Antibody Fv design against a possible transcriptional regulator from Rhodococcus

The target is a possible transcriptional regulator from Rhodococcus: MTRRKCHGHTLGRTSIGFDATAAATIREHRLEACRQAMVAPRNTPRSLTDIATQFGFVDLSVFSGAFTATHGISPSRYREQHR

The starting Fv, with VH and VL each numbered sequentially: VH: EVQLVESGGGLVQPGGSLRLSCAASGYTIDNYNMNWVRQAPGKGLEWVGMIYPSLNTKRYNQKFKDRFTISVDKSKNTLYLQMNSLRAEDTAVYYCARLDFDGDIISKVYWGQGTLVTVSS VL: DIQMTQSPSSLSASVGDRVTITCRASKTISSDLAWYQQKPGKAPKLLIYSASSLQSGVPSRFSGSGSGTDFTLTISSLQPEDFATYYCQQFDRFPYTFGQGTKVEIK

All structures here are models, and every effect on binding is a computed estimate that no experiment has tested.

Candidate 1 makes the change VL Ile29→Pro, which leaves predicted binding about the same. The isoleucine, in CDR-L1, only grazes target Arg77, and the proline has no consistent contact with the target. Neighboring VL Ser30 gains a hydrogen bond to that arginine, with no evident benefit. The starting sequence remains the working design.

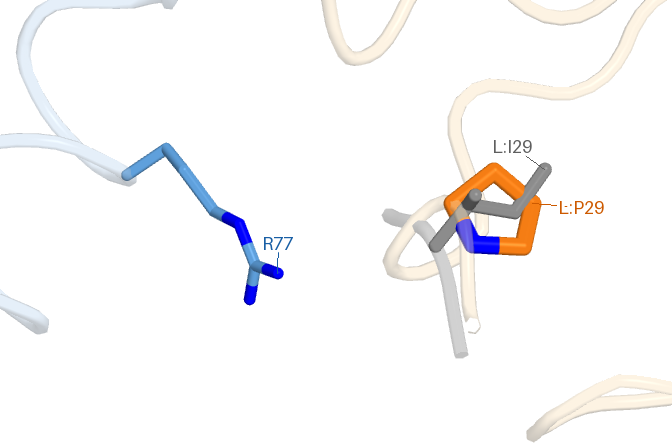
VL Ile29→Pro beside target Arg77, with the old side chain in gray, the new one in orange and the target in blue. Each close-up shows one of several predicted models, with close polar atoms joined by dashes; the text goes by what most predictions agree on, which may be fewer bonds.

Candidate 2 combines VH Phe101→Leu with VL Thr28→Ser and is predicted to be about as good a binder as the working design. In CDR-H3, the phenylalanine lies against target Ser61, Ser64, Gly65 and Thr68. Leucine keeps the backbone hydrogen bond to target Ser61 and the packing on the serines, but no longer covers the glycine or threonine. VL position 28 skims target Arg77 with either side chain.

Hydrogen bonds from VH Gly103 to target Ser64 and from VH Asp104 to target Ser74 disappear, while the VH Ser54 backbone bonds to target Arg27 and VL Ser30 settles against target Arg77. Gains and losses may cancel. Neither change is kept.

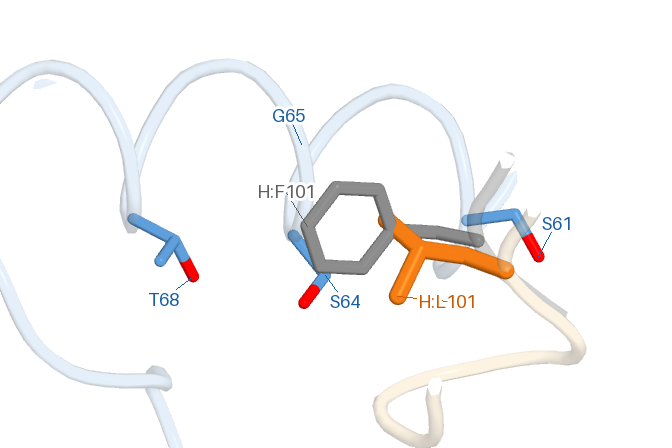
VH Phe101→Leu with target Ser61, Ser64, Gly65 and Thr68.

Candidate 3 carries VH Thr57→Val and VL Asp92→Leu; the Fv is now expected to bind more readily. In CDR-H2, valine rests on target Ala69 as threonine did, with a methyl replacing the hydroxyl, which may suit that nonpolar partner. In CDR-L3, leucine gives up the aspartate's salt bridge to target Arg77 but still lies against it.

VL Asp32 takes over the salt bridge, and the positive charge of VL Arg93 is no longer close to target Arg77. The VH Ser54 backbone bonds to target Arg27 and VH Asp104 meets target Pro75, while VL Phe94 leaves target Thr68. This comparison cannot divide the credit between the changes, and both enter the working design.

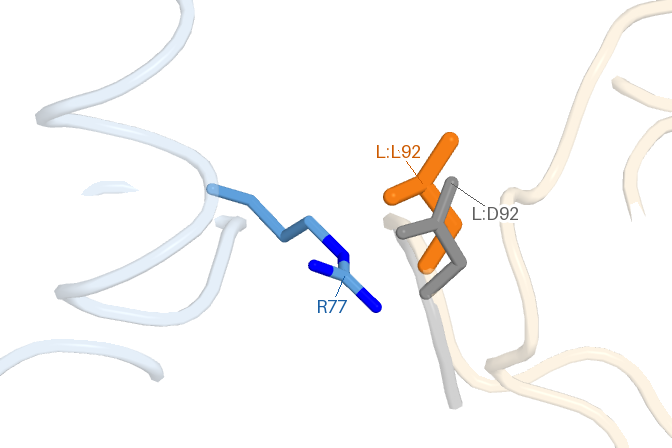
VL Asp92→Leu next to target Arg77.

Candidate 4 introduces VH Asp104→Glu, which makes the Fv bind better in the prediction. The CDR-H3 aspartate hydrogen-bonds to target Ser64, Ser74 and Ser76. Glutamate lets go of Ser64 and Ser74, keeps its bonds to the side chain and backbone of Ser76, and extends its packing from target Pro75 and Ser76 to Leu60. The extra methylene plausibly fits this spot well enough to outweigh the lost bonds. Elsewhere, VH Asn31 replaces the VH Ser54 backbone as hydrogen-bond partner of target Arg27. The glutamate is carried forward.

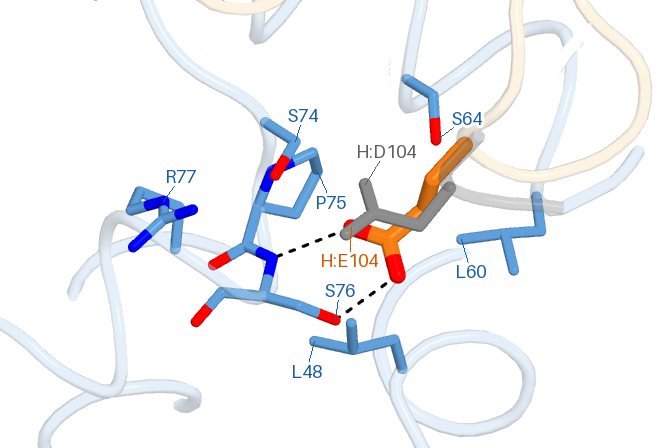
VH Asp104→Glu among target Leu60, Ser64, Ser74, Pro75 and Ser76.

Candidate 5, VH Leu55→Asn, is predicted to be a far weaker binder than the working design. The CDR-H2 leucine sits against target Arg27 and Ala66, and with asparagine the Fv cannot be placed reliably on the target. Asparagine is similar in size but polar, so the likely loss is nonpolar contact with the alanine and the arginine's hydrocarbon stem. The leucine stays.

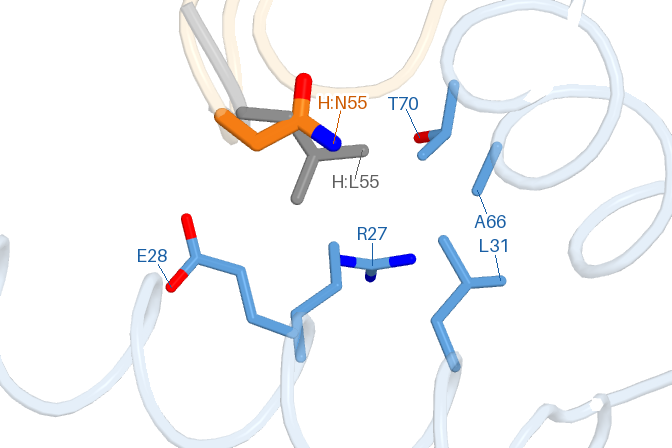
VH Leu55→Asn laid onto the earlier design's pose, near target Arg27, Leu31, Ala66 and Thr70.

Candidate 6 carries VH Glu104→Asp and VL Tyr96→Trp; the modeled Fv now binds less readily. Aspartate recovers the hydrogen bonds to target Ser64 and Ser74 but loses target Leu60, and target Arg27 switches from VH Asn31 back to the VH Ser54 backbone. In CDR-L3, tryptophan presses on target Thr68, which tyrosine hardly reaches. Undoing the change from candidate 4 could account for the decline, leaving the tryptophan's own effect uncertain. Both changes are dropped.

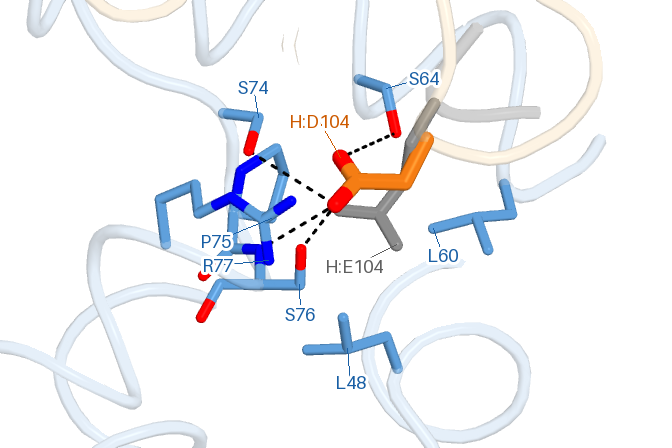
VH Glu104→Asp among target Leu60, Ser64, Ser74, Pro75 and Ser76.

Candidate 7 pairs VH Leu55→Phe with VL Tyr96→Asp, which makes predicted binding much worse. Beforehand, the leucine contacts target Arg27 and Ala66 and the tyrosine brushes target Thr68. The variant has no trustworthy pose from which to read new contacts. The phenyl ring may be too bulky for the leucine's site, or aspartate may put a poorly solvated charge at the interface. Neither change is adopted.

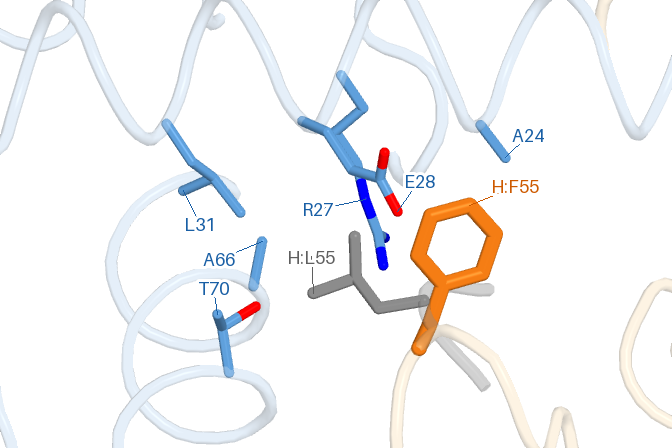
VH Leu55→Phe with target Ala24, Arg27, Glu28, Leu31, Ala66 and Thr70.

Candidate 8, VL Leu92→Asp, is computed to be about as good a binder as the working design. By this stage the leucine makes only glancing contact with target Gly72, Ile73 and Arg77. Aspartate restores the salt bridge to that arginine, but the like charge of VL Arg93 also comes close again and may offset it. The tie suggests that VH Val57 was the useful part of candidate 3, although the background has since changed. VL Leu92 is retained.

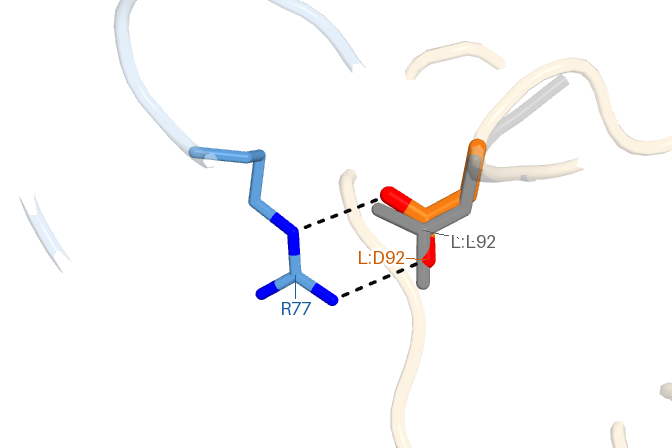
VL Leu92→Asp next to target Arg77.

Candidate 9 carries VH Asn33→Ser and VH Gly103→Arg; the Fv is now expected to bind far less readily. In CDR-H1, the asparagine lightly touches target Gly65 and Ala69, whereas serine makes no lasting contact. In CDR-H3, arginine preserves the glycine's backbone hydrogen bonds to target Ser61 and Ser64 and adds packing on target Leu60. VH Asn31 loses its bond to target Arg27.

These contacts do not explain so large a drop. The loop may need glycine's flexibility or tolerate added positive charge poorly, or the smaller residue at VH position 33 may matter. The working design stands.

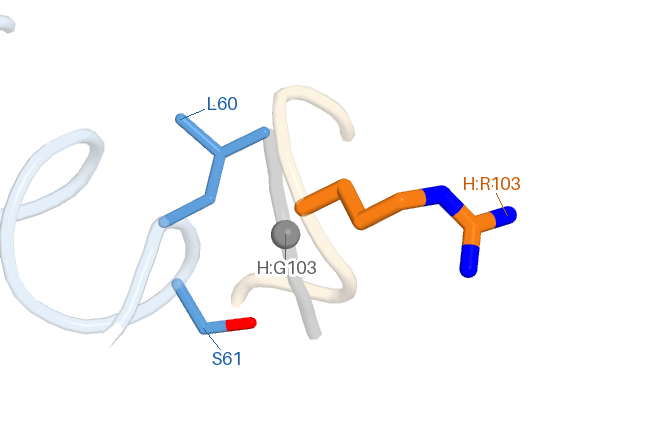
VH Gly103→Arg with target Leu60 and Ser61.

Candidate 10 brings together VH Asn33→Ile, VL Ser30→Tyr and VL Leu92→Asp, which make the modeled Fv bind better. Each turns a marginal contact into a definite one. Isoleucine rests on target Ala69, the CDR-L1 tyrosine lies against target Arg77, and aspartate forms a salt bridge with the same arginine. VH Ser54 gains packing on target Arg27 as VH Asn31 loses its hydrogen bond there, and VL Phe94 moves from target Ala69 to Thr68.

An aliphatic side chain suits alanine's methyl, and an aromatic ring suits arginine's flat, charged end. Since the aspartate alone was neutral in candidate 8, the new packing is a plausible source of the gain, though neither of the other changes is isolated. All three are carried forward.

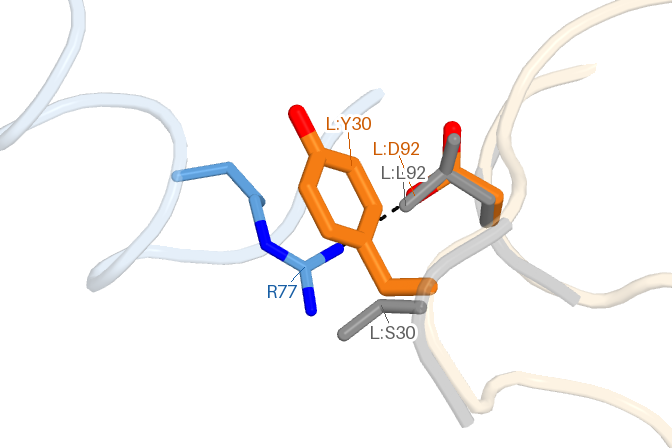
VL Leu92→Asp and VL Ser30→Tyr around target Arg77.

Candidate 11, with VH Ile33→Thr and VH Leu55→Ser, is predicted to be a much weaker binder than the working design. The isoleucine on target Ala69 and the leucine on target Arg27 and Ala66 both give way to smaller, polar residues, and no dependable pose emerges. Lost hydrophobic packing is the likely cause. The changes cannot be separated, but the result resembles the earlier replacements of VH Leu55. Both are discarded.

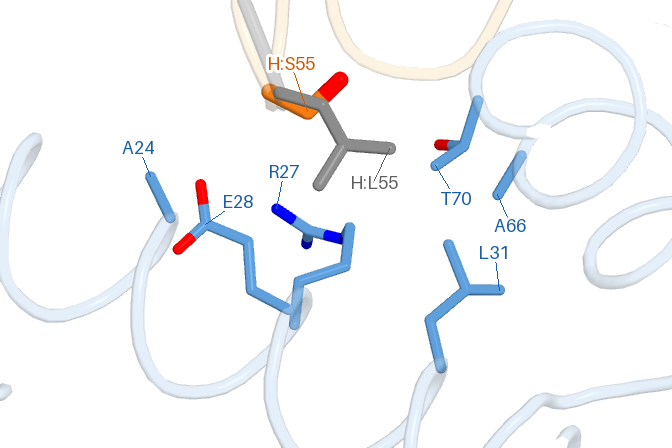
VH Leu55→Ser laid onto the earlier design's pose, near target Arg27, Leu31, Ala66 and Thr70.

Candidate 12 carries VL Tyr30→Trp; the Fv is expected to bind much as before. Tryptophan lies against target Arg77 just as tyrosine does, and the other contacts hold. The larger ring apparently finds nothing more to engage, so tyrosine stays.

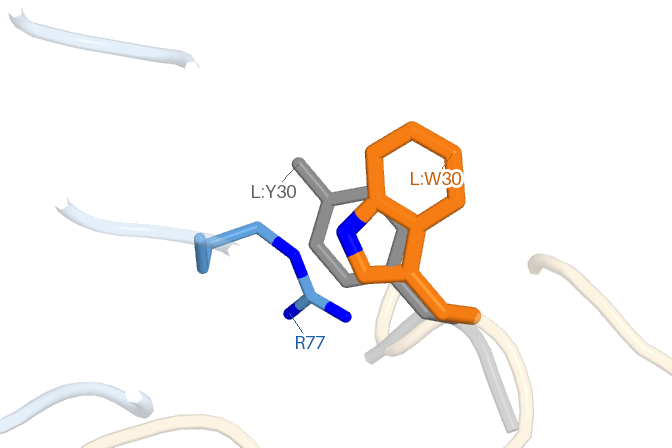
VL Tyr30→Trp next to target Arg77.

Candidate 13 pairs VL Tyr30→Ala with VL Tyr96→Ile, which makes computed binding far worse. VL position 30 loses its packing on target Arg77, and VL position 96 its faint contact with target Thr68. Neither new side chain holds on to the target, and the Fv shifts its pose. VL position 96 typically lies near the junction with VH, so its ring may support the binding loops, but either change could contribute. Both tyrosines are retained.

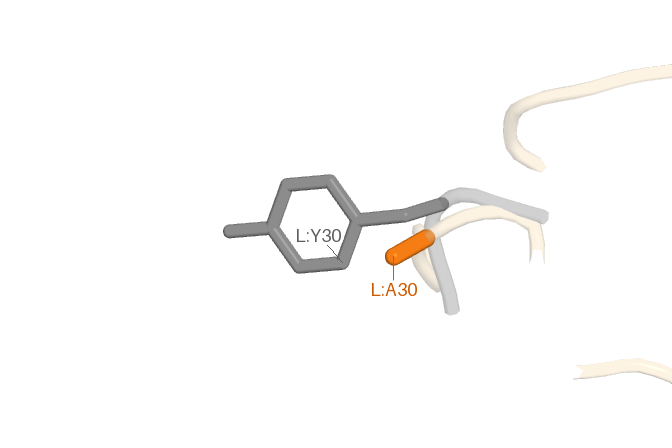
VL Tyr30→Ala with the old binder laid onto the new pose and no target residue close enough to draw.

Candidate 14, VL Tyr30→Asn, is predicted to be roughly the working design's equal. Asparagine only brushes target Arg77, but the VL Thr28 backbone picks up a hydrogen bond to it, perhaps compensating for the lost packing. Target Arg27 gains a bond to the VH Ser54 backbone, along with a nearby like charge from VH Lys74. A ring at VL position 30 thus appears dispensable, which points tentatively to VH position 33 in candidate 10 and VL position 96 in candidate 13. The working design is unchanged.

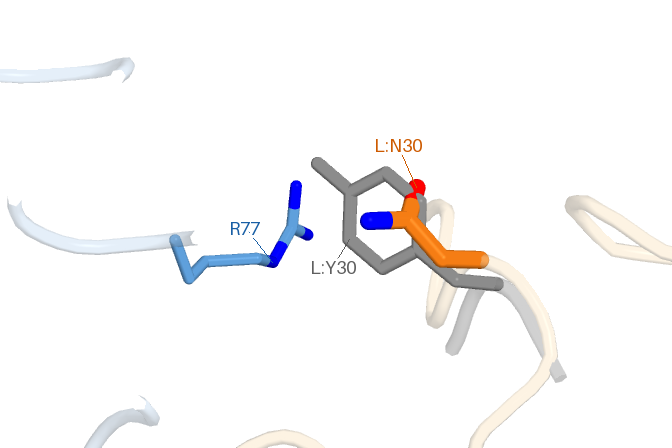
VL Tyr30→Asn next to target Arg77.

Candidate 15 carries VH Ser54→Glu and VL Tyr96→Phe; the modeled Fv binds about as readily as before. In CDR-H2, the serine's hydrogen bond to target Arg27 becomes a salt bridge, with packing preserved. Phenylalanine skims target Thr68 as tyrosine does, and VL Phe94 gains a backbone-to-backbone hydrogen bond with target Gly72. The salt bridge may only repay the cost of stripping water from the charges. Neither change is kept.

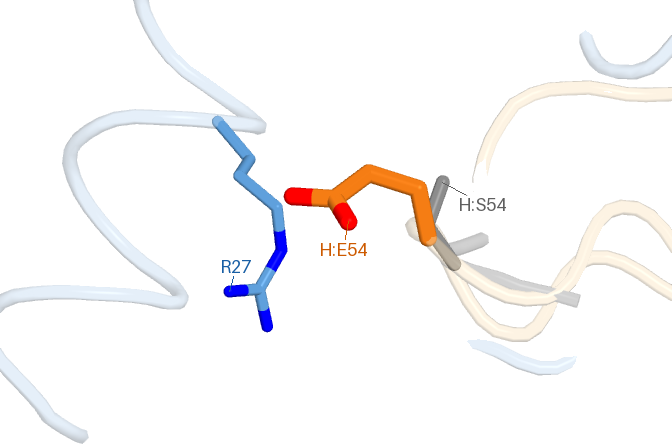
VH Ser54→Glu next to target Arg27.

Candidate 16 introduces VL Asp32→Arg, which makes little difference to predicted binding. This CDR-L1 change replaces a salt bridge to target Arg77 with a like charge. However, the new arginine also packs against that residue and hydrogen-bonds to target Ser74. Target Arg77 gains a hydrogen bond from VL Tyr30 and has VL Arg93 close by again, while VH Ser54 loses its bond to target Arg27. The new contacts, with VL Asp92 still present, may cushion the charge reversal. VL Asp32 stays.

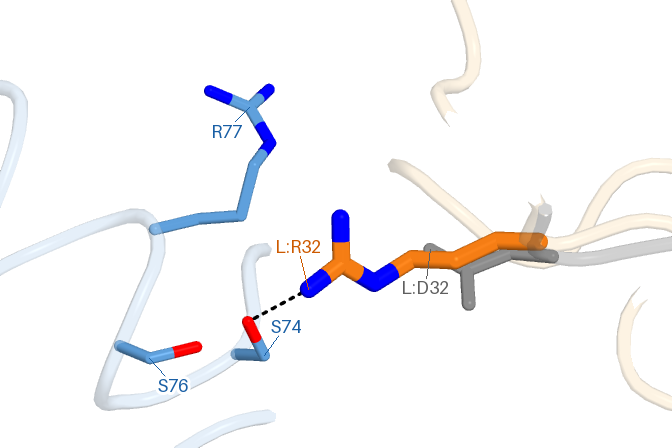
VL Asp32→Arg with target Ser74, Ser76 and Arg77.

Candidate 17, VH Ser54→Tyr, is expected to bind about as well as the working design. Serine packs against target Arg27 and hydrogen-bonds to it. Tyrosine also packs there and makes its bond through the backbone, which may be why the side chain matters little. The change is not taken up.

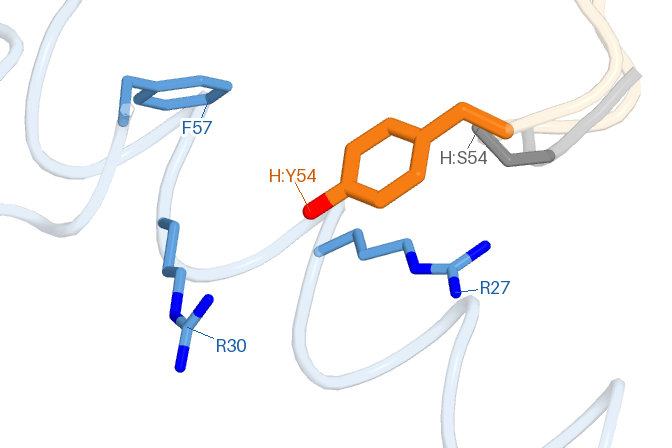
VH Ser54→Tyr with target Arg27, Arg30 and Phe57.

The best design overall is candidate 10, which has a confidently modeled interface and is predicted to bind far better than the start. It carries VH Asn33→Ile, VH Thr57→Val, VH Asp104→Glu and VL Ser30→Tyr, with VL position 92 back at its original aspartate.

Its sequence is: VH: EVQLVESGGGLVQPGGSLRLSCAASGYTIDNYIMNWVRQAPGKGLEWVGMIYPSLNVKRYNQKFKDRFTISVDKSKNTLYLQMNSLRAEDTAVYYCARLDFDGEIISKVYWGQGTLVTVSS VL: DIQMTQSPSSLSASVGDRVTITCRASKTIYSDLAWYQQKPGKAPKLLIYSASSLQSGVPSRFSGSGSGTDFTLTISSLQPEDFATYYCQQFDRFPYTFGQGTKVEIK

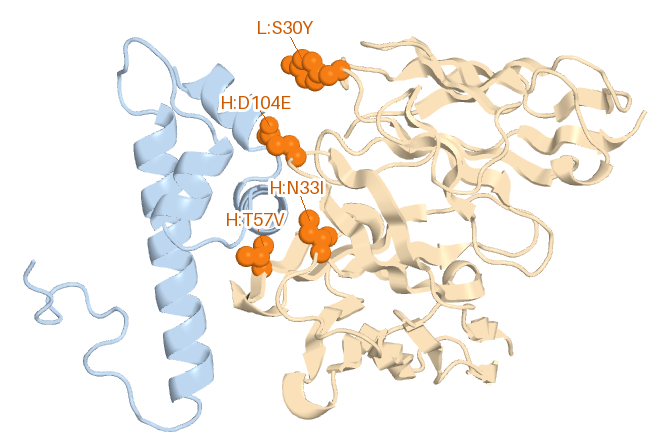
The whole final complex, with the target in pale blue, the binder in pale orange and the side chains that differ from the start as orange spheres.

Against this target, the predictions favor nonpolar cover for the small helical residues Gly65, Ala66 and Ala69, supplied by VH Ile33, Met50, Tyr52 and Leu55. Valine at VH position 57 may help, although it is not among the final contacts. Leucine at VH position 55 is the clearest preference, since every candidate that replaces it, with a polar or an aromatic residue, fares far worse. Alongside, VH Arg59 bonds to the backbone of target Ala69 and Thr70, and VL Phe94 covers target Thr68 and Gly72, though neither was varied.

In CDR-H3, the predictions favor glutamate over aspartate at VH position 104, where it reaches target Leu60 while holding Ser76. VH Phe101 and Gly103 provide backbone hydrogen bonds around target Ser61 and Ser64, and leucine appears tolerable in place of the phenylalanine. Target Arg77 is met by VL Tyr30, Asp32 and Asp92, but these positions accept varied side chains, as does VH position 54 beside target Arg27. Extra salt bridges or larger rings at these arginines bring no clear predicted gain.

Besides replacing VH Leu55, the changes to avoid are a nonaromatic residue at VL position 96 and arginine at VH position 103 together with serine at VH position 33, though both of these cautions rest on combined changes.